# Shaping a nanobody against an AsnC family protein

A methionine, with its long and flexible hydrophobic side chain, lay at the heart of this site on an AsnC family protein from Paracoccus. It belonged to a strand flanked by loops and a helix, and the binder facing it was a nanobody of 120 residues.

Target sequence: MRPVFVQFRCVPGQTYAVADAIYEREIVSELYSTSGDYDLMAKVYIPEDEDVGHYLSENLFGIDGIMRTLTTMTFKAF

Starting nanobody: QVQLQESGGGLVQAGGSLRLSCAASGSLSNLLPMDWDRQAPGKQRELVATIFGSGGTYYADSVKGRFTISRDNAKNTVYLQMNSLKPEDTAVYYCNANIIEEDFSSKEYWGQGTQVTVSS

All structures and outcomes here were computed, with each change judged by a prediction of the interface and none by experiment. Numbering runs sequentially along each chain and follows no antibody scheme.

In the starting model, the nanobody's Pro33 and Leu47 met that methionine, Met67, while its Leu32 and Ile100 rested on the target's Phe61. CDR2 covered the target loops around Val11 and Asp64. From CDR3, Ser106 reached the strand and Phe104 lay against the target's Val52, Gly53, Thr71 and Met73. Each mutant was made from the best design so far and compared with it.

## CDR3 and the aromatic residues of CDR2

The first mutant changed glutamate 101 to threonine and lysine 107 to arginine, both in CDR3, and predicted affinity was lower. Neither original residue had touched the target steadily, so the contacts did not explain the loss. The mutant could not be placed on the target with confidence, and the starting design was kept.

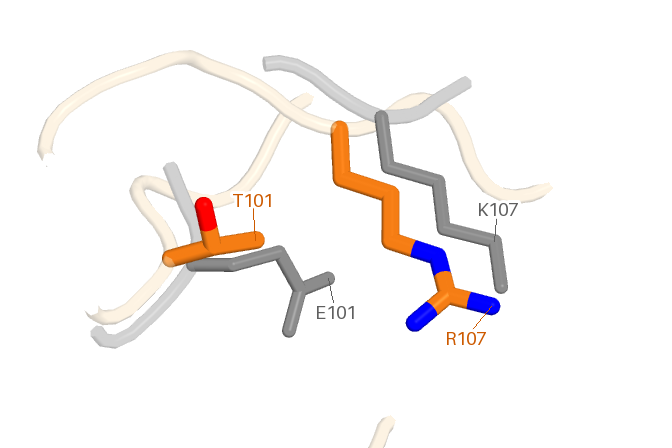
Glutamate 101 to threonine and lysine 107 to arginine, with old side chains gray and new ones orange; target residues, blue in these close-ups, are too distant to appear here. In every panel, a dashed line is a polar contact in that particular model; some don't hold up in repeat predictions, and the text doesn't count them.

Changing phenylalanine 52 to tyrosine and tyrosine 58 to lysine in CDR2 made the modelled interface deteriorate sharply. Phe52 had lain against the target's Val11, Asp64 and Gly65, and Tyr58 against Val11 and Pro12. No reliable pose remained. Adding a hydroxyl to one ring and replacing the other with a charged chain may have spoiled their shared cover over Val11.

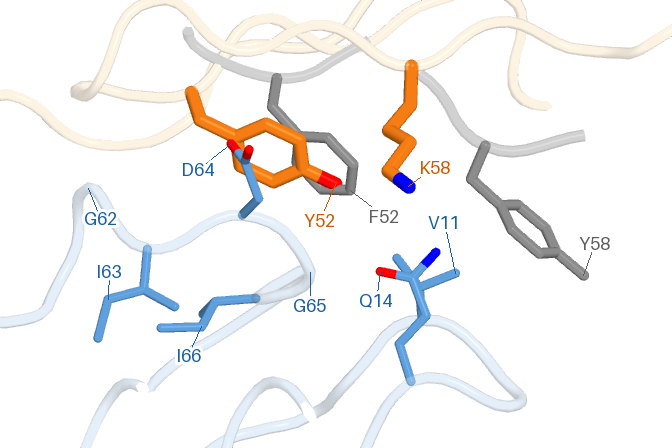
Phenylalanine 52 to tyrosine and tyrosine 58 to lysine near the target's Val11, Gln14, Asp64 and Gly65.

Phenylalanine 52 to tyrosine, now with glutamate 108 to arginine in CDR3, was predicted to bind far more weakly. Glu108 had only grazed the target's Arg68, but reversing its charge could have introduced repulsion. With the binding geometry uncertain, this could not be separated from the effect of the new hydroxyl.

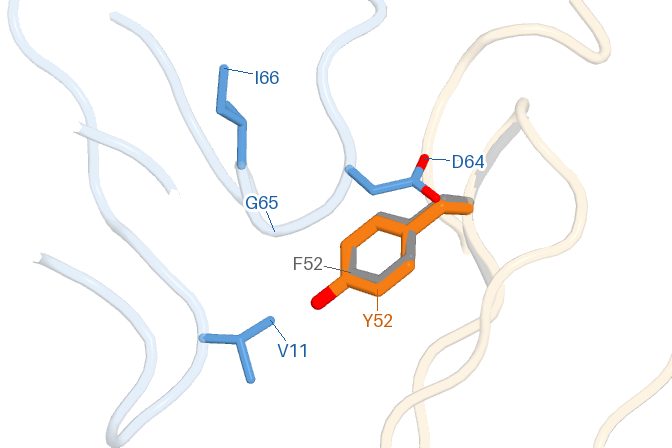
Phenylalanine 52 to tyrosine, overlaid on the earlier pose beside the target's Val11, Asp64 and Gly65.

A mutant with phenylalanine 52 to leucine and tyrosine 58 to leucine was expected to be a much weaker binder. Both CDR2 positions could still offer hydrophobic surface, yet no convincing complex formed. Branched side chains may have been poor replacements for broad, flat rings against the target's Val11, Pro12 and Gly65.

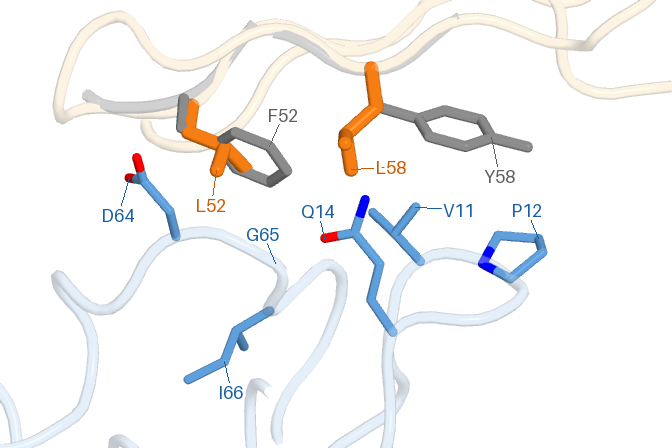
Phenylalanine 52 to leucine and tyrosine 58 to leucine, overlaid on the earlier pose near the target's Val11, Pro12 and Asp64.

Predicted affinity fell steeply with tyrosine 58 to proline and serine 106 to arginine. Proline removed the ring that had covered the target's Pro12 and could have distorted CDR2. In CDR3, arginine replaced a small residue hydrogen-bonded to the backbone of the target's Thr69. Either change might have accounted for the unresolved pose.

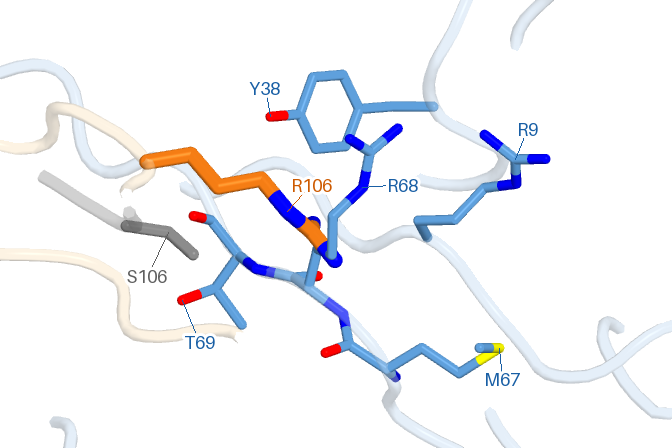
Serine 106 to arginine, overlaid on the earlier pose near the target's Arg9, Tyr38, Arg68 and Thr69.

## The Asp64 loop and the adjoining strand

Serine 54 to leucine in CDR2, together with glutamate 108 to glycine, was expected to hurt binding greatly. Ser54 had hydrogen-bonded to the target's Asp64, which a leucine side chain cannot do, and glycine removed the acid near the target's Arg68. The model found no dependable placement, perhaps for want of these polar partners.

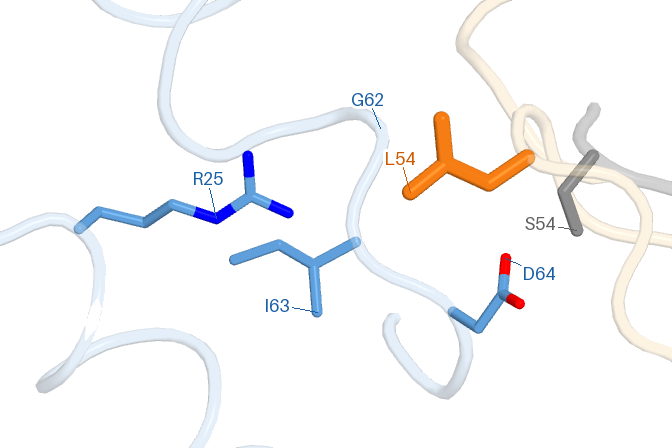
Serine 54 to leucine near the target's Arg25, Ile63 and Asp64.

With phenylalanine 52 to leucine and asparagine 98 to aspartate, the modelled interface deteriorated. Asn98, in CDR3, had brushed the target's Met67 and Arg68. An acid might suit the arginine but would be costly to bury beside the methionine, and the Phe52 ring was gone as well. The pose was too uncertain to tell which mattered.

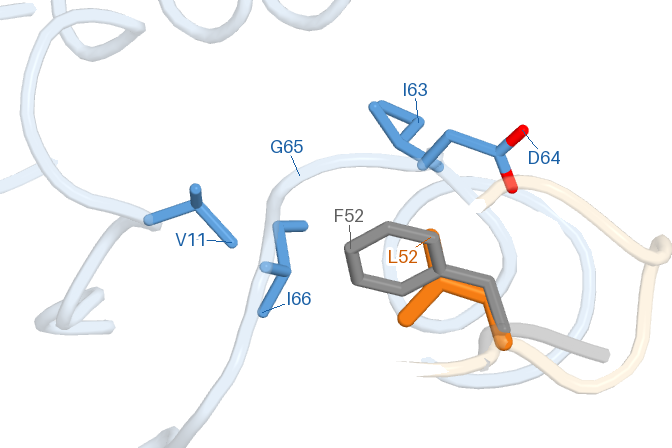
Phenylalanine 52 to leucine, overlaid on the earlier pose by the target's Val11, Asp64 and Gly65.

Phenylalanine 52 to methionine plus serine 54 to threonine gave much lower predicted affinity. Both CDR2 substitutions were chemically mild, as methionine stayed hydrophobic and threonine kept a hydroxyl. That the complex still became unreliable suggested that the target's Asp64 loop was sensitive to shape as well as chemistry.

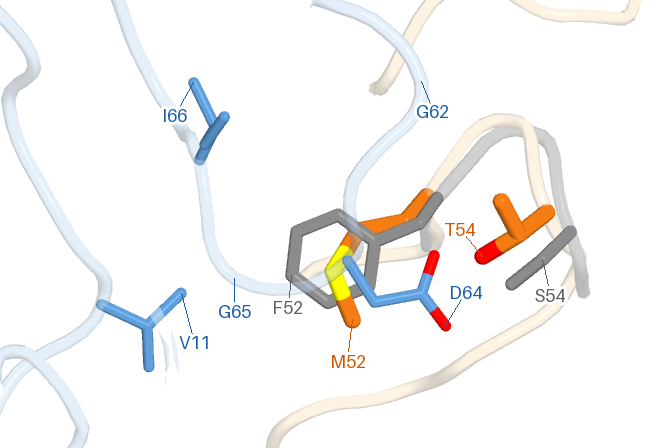
Phenylalanine 52 to methionine and serine 54 to threonine, overlaid on the earlier pose near the target's Val11, Asp64 and Gly65.

The CDR3 mutant carrying asparagine 98 to aspartate and glutamate 102 to glycine was predicted to bind more weakly. Glu102 had made no lasting contact, and the mutant had no well-defined pose. Aspartate at 98 had now appeared in two losses, consistent with a charge being unwelcome beside the target's Met67, although a loop loosened by glycine was also possible.

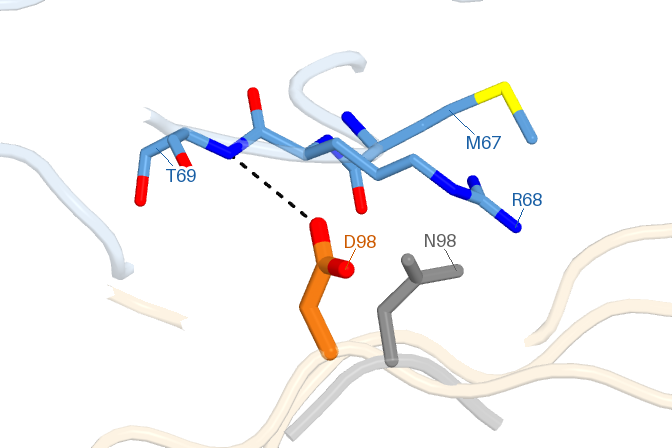
Asparagine 98 to aspartate beside the target's Met67, Arg68 and Thr69.

Proline 33 to valine in CDR1, combined with serine 106 to leucine, produced a large deterioration of the modelled interface. Pro33 had sat against the target's Met67, and valine kept its nonpolar character. Leucine, however, removed the hydroxyl facing the target's Thr69 backbone. This seemed the likelier cause, though no trustworthy structure supported it.

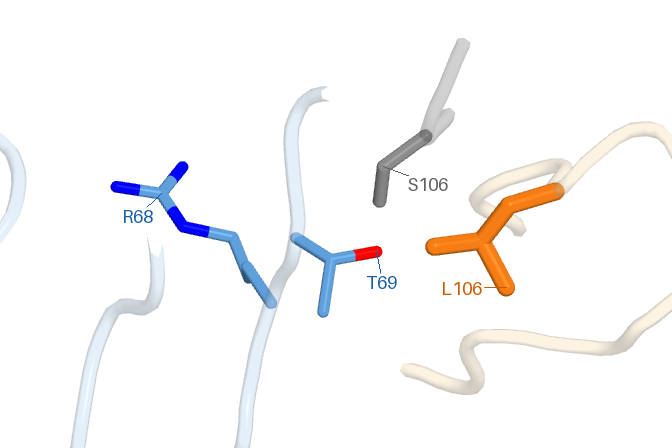
Serine 106 to leucine, overlaid on the earlier pose next to the target's Arg68 and Thr69.

Tyrosine 58 to lysine with glutamate 108 to tyrosine was expected to make a far weaker binder. Lysine again put a charge where a ring had covered the target's nonpolar Val11 and Pro12, while the acid near its Arg68 was lost. The nanobody's position could not be established, so neither substitution could be blamed alone.

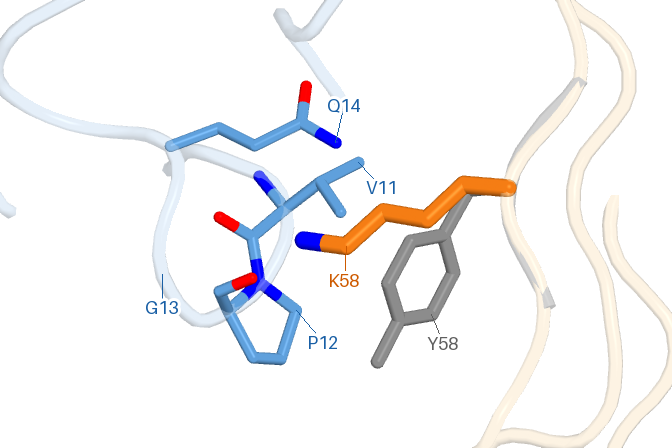
Tyrosine 58 to lysine, overlaid on the earlier pose by the target's Val11, Pro12 and Gln14.

Predicted affinity was much lower after phenylalanine 52 to glycine and serine 106 to asparagine. Glycine left no side chain to cover the target's Val11 and Gly65. Asparagine can hydrogen-bond, but its longer reach may not have suited the target's Thr69 backbone. No credible arrangement emerged.

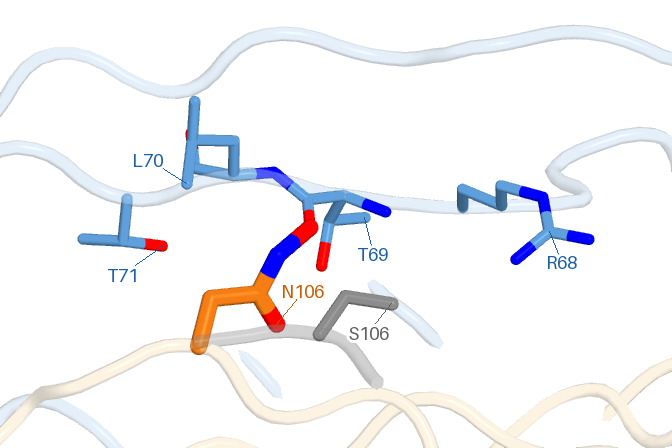
Serine 106 to asparagine near the target's Arg68, Thr69, Leu70 and Thr71.

Pairing phenylalanine 52 to tyrosine with serine 106 to asparagine was also expected to hurt severely. Keeping a ring over the target's Val11 and a polar group by its Thr69 did not preserve a clear pose. Both positions may have needed a precise fit, although neither was ever changed alone.

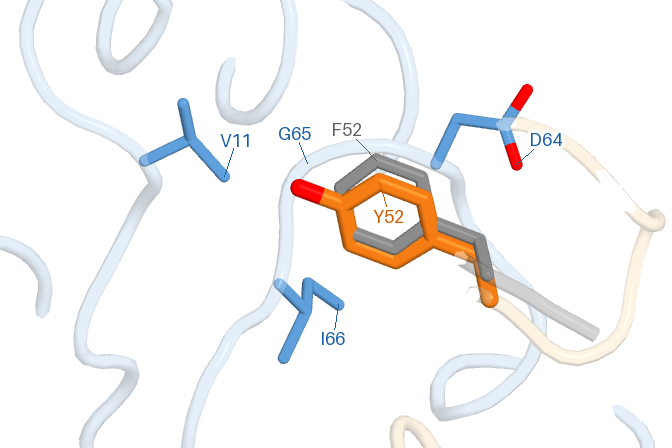
Phenylalanine 52 to tyrosine against the target's Val11, Asp64, Gly65 and Ile66.

## The surface around Phe61 and Met67

In CDR1, leucine 32 to tyrosine and proline 33 to arginine lowered predicted affinity. The original residues had met the target's Phe61 and Met67, respectively. Their larger, more polar replacements may have crowded this hydrophobic patch, and the modelled placement became doubtful.

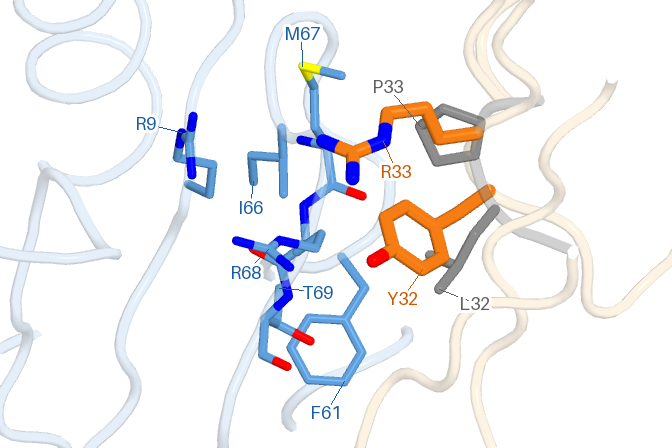
Leucine 32 to tyrosine and proline 33 to arginine, overlaid on the earlier pose near the target's Phe61, Ile66 and Met67.

Leucine 32 to arginine with phenylalanine 52 to asparagine was predicted to bind much more weakly. Hydrophobic partners for the target's Phe61 and Val11 were replaced at once by groups that prefer water, which plausibly explained why no stable placement was found. The starting sequence remained the best design so far.

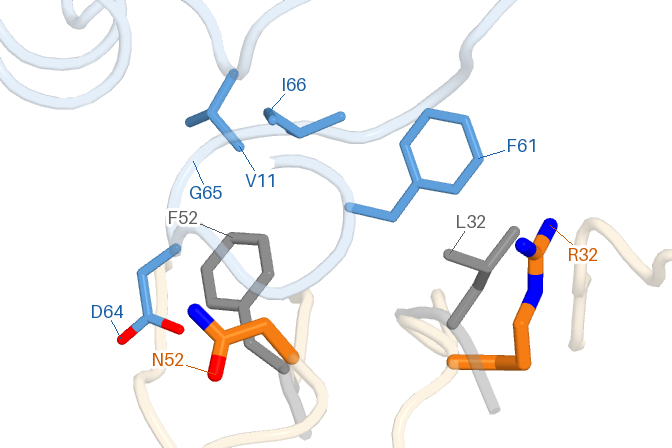
Leucine 32 to arginine and phenylalanine 52 to asparagine, overlaid on the earlier pose near the target's Val11, Phe61 and Asp64.

With threonine 50 to alanine in CDR2 and glutamate 101 to glycine in CDR3, the modelled interface improved greatly. Thr50 had scarcely reached the target's Met67, whereas Ala50 packed against it, as the nanobody's Asp35 and Phe52 now did too. The smaller side chain probably let the methionine settle deeper. Gly101, like the glutamate, made no steady contact, but could have helped through loop shape or charge. Both substitutions were carried forward.

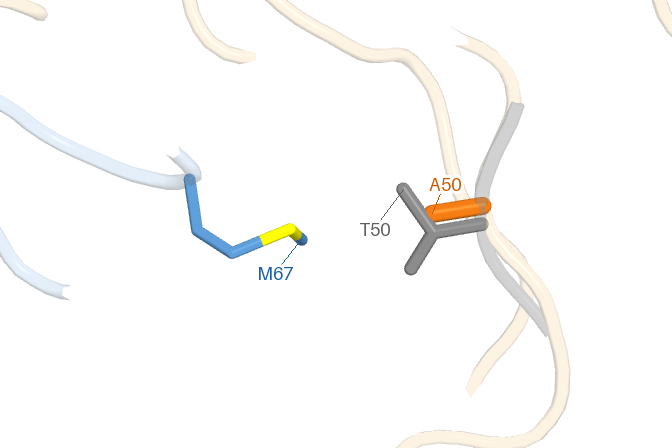
Threonine 50 to alanine beside the target's Met67.

On this new background, asparagine 98 to valine and lysine 107 to glutamate left predicted affinity about the same. Val98 leaned on the target's Arg68, which asparagine had only skimmed, and the nanobody's Ser106 also gained contact with that arginine. Meanwhile its Pro33 lost a contact with the target's Ile66, and position 107 still had no steady partner. Gains and losses may have balanced, and the pair was not kept.

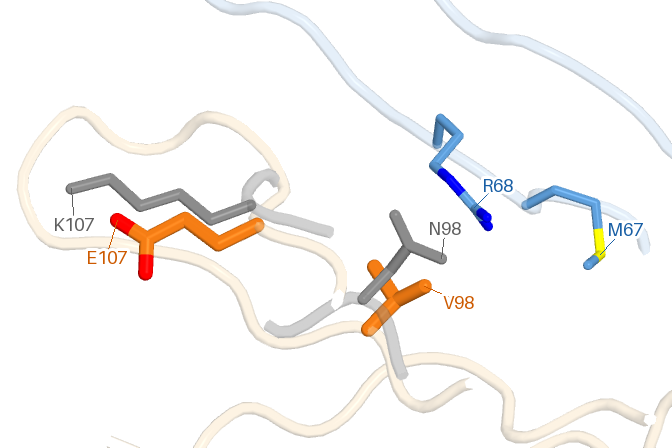
Asparagine 98 to valine and lysine 107 to glutamate, with the target's Met67 and Arg68.

Proline 33 to valine together with asparagine 98 to valine was predicted to bind far more tightly. Val33 kept the contact with the target's Met67 and gave up proline's contact with Ile66, which the nanobody's Leu32 now picked up. Its Ser106 again met the target's Arg68, while Val98 touched Met67 and Arg68 only lightly.

More hydrophobic surroundings for the methionine and a resettled CDR1 were plausible reasons. Each valine had appeared earlier, with a different partner, without a gain, so the credit belonged to the pair. This mutant became the best design so far.

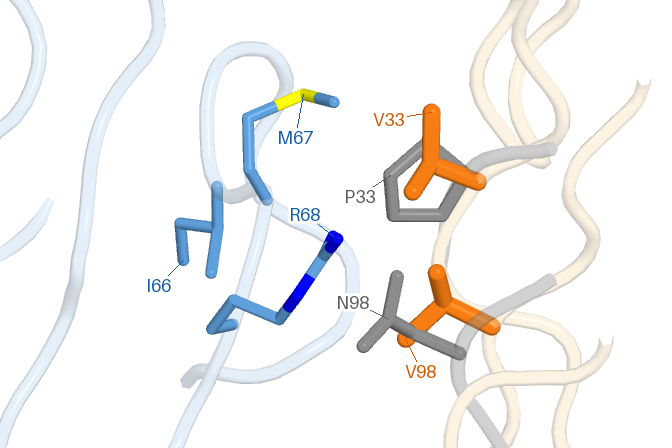
Proline 33 to valine and asparagine 98 to valine around the target's Ile66, Met67 and Arg68.

## CDR2 beside Asp64

Serine 54 to aspartate and glycine 56 to arginine made the modelled interface deteriorate markedly. Where Gly56 had hardly touched the target's Asp64, Arg56 packed against it and formed a salt bridge. But Asp54 replaced a hydrogen bond with a like charge close to that same acid, and the nanobody's Phe52 lost its contact there. These costs apparently outweighed the salt bridge, and neither substitution was retained.

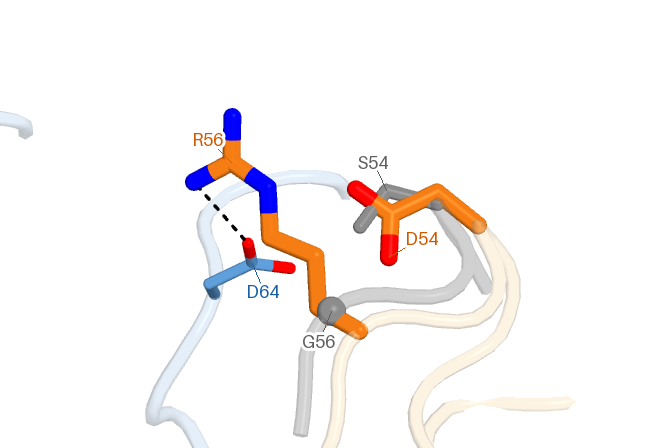
Serine 54 to aspartate and glycine 56 to arginine beside the target's Asp64.

## The interface as a whole

The best design overall carried proline 33 to valine, threonine 50 to alanine, asparagine 98 to valine and glutamate 101 to glycine. Its interface was confidently modelled, and it was expected to be a much stronger binder than the starting nanobody.

Final nanobody: QVQLQESGGGLVQAGGSLRLSCAASGSLSNLLVMDWDRQAPGKQRELVAAIFGSGGTYYADSVKGRFTISRDNAKNTVYLQMNSLKPEDTAVYYCNAVIIGEDFSSKEYWGQGTQVTVSS

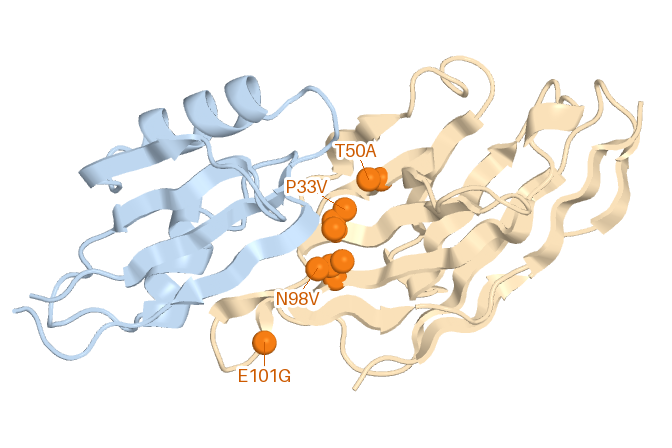
The final complex, with the target pale blue, the nanobody pale orange and the side chains that differ from the start as orange spheres.

The predictions favored a close, mostly nonpolar pocket for the target's Met67, formed by the nanobody's Val33, Asp35, Leu47, Ala50 and Phe52, with Val98 at its edge. Both gains included a small or compact hydrophobic residue here. Nearby, the nanobody's Leu32 and Ile100 supplied aliphatic cover for the target's Phe61.

Against the target's loops, the favored designs kept phenylalanine at 52 over Asp64 and Gly65, tyrosine at 58 over Val11 and Pro12, and serine at 54 as a small hydrogen-bond donor to Asp64. Along the strand, the nanobody's Ser106 hydrogen-bonded to Thr69, its Phe104 and Ser105 hydrogen-bonded to Thr71, and its Glu108 formed a salt bridge with Arg68. Phe104 also covered the target's helix at Val52 and Gly53, though neither it nor Ser105 was varied.

Since substitutions always came in pairs, the cautions for single positions remained inferences. The predictions favored leaving the CDR2 rings and the serines at 54 and 106 intact, avoiding bulky polar residues at 32 and 33, and keeping an acid out of position 98 and away from the target's Asp64.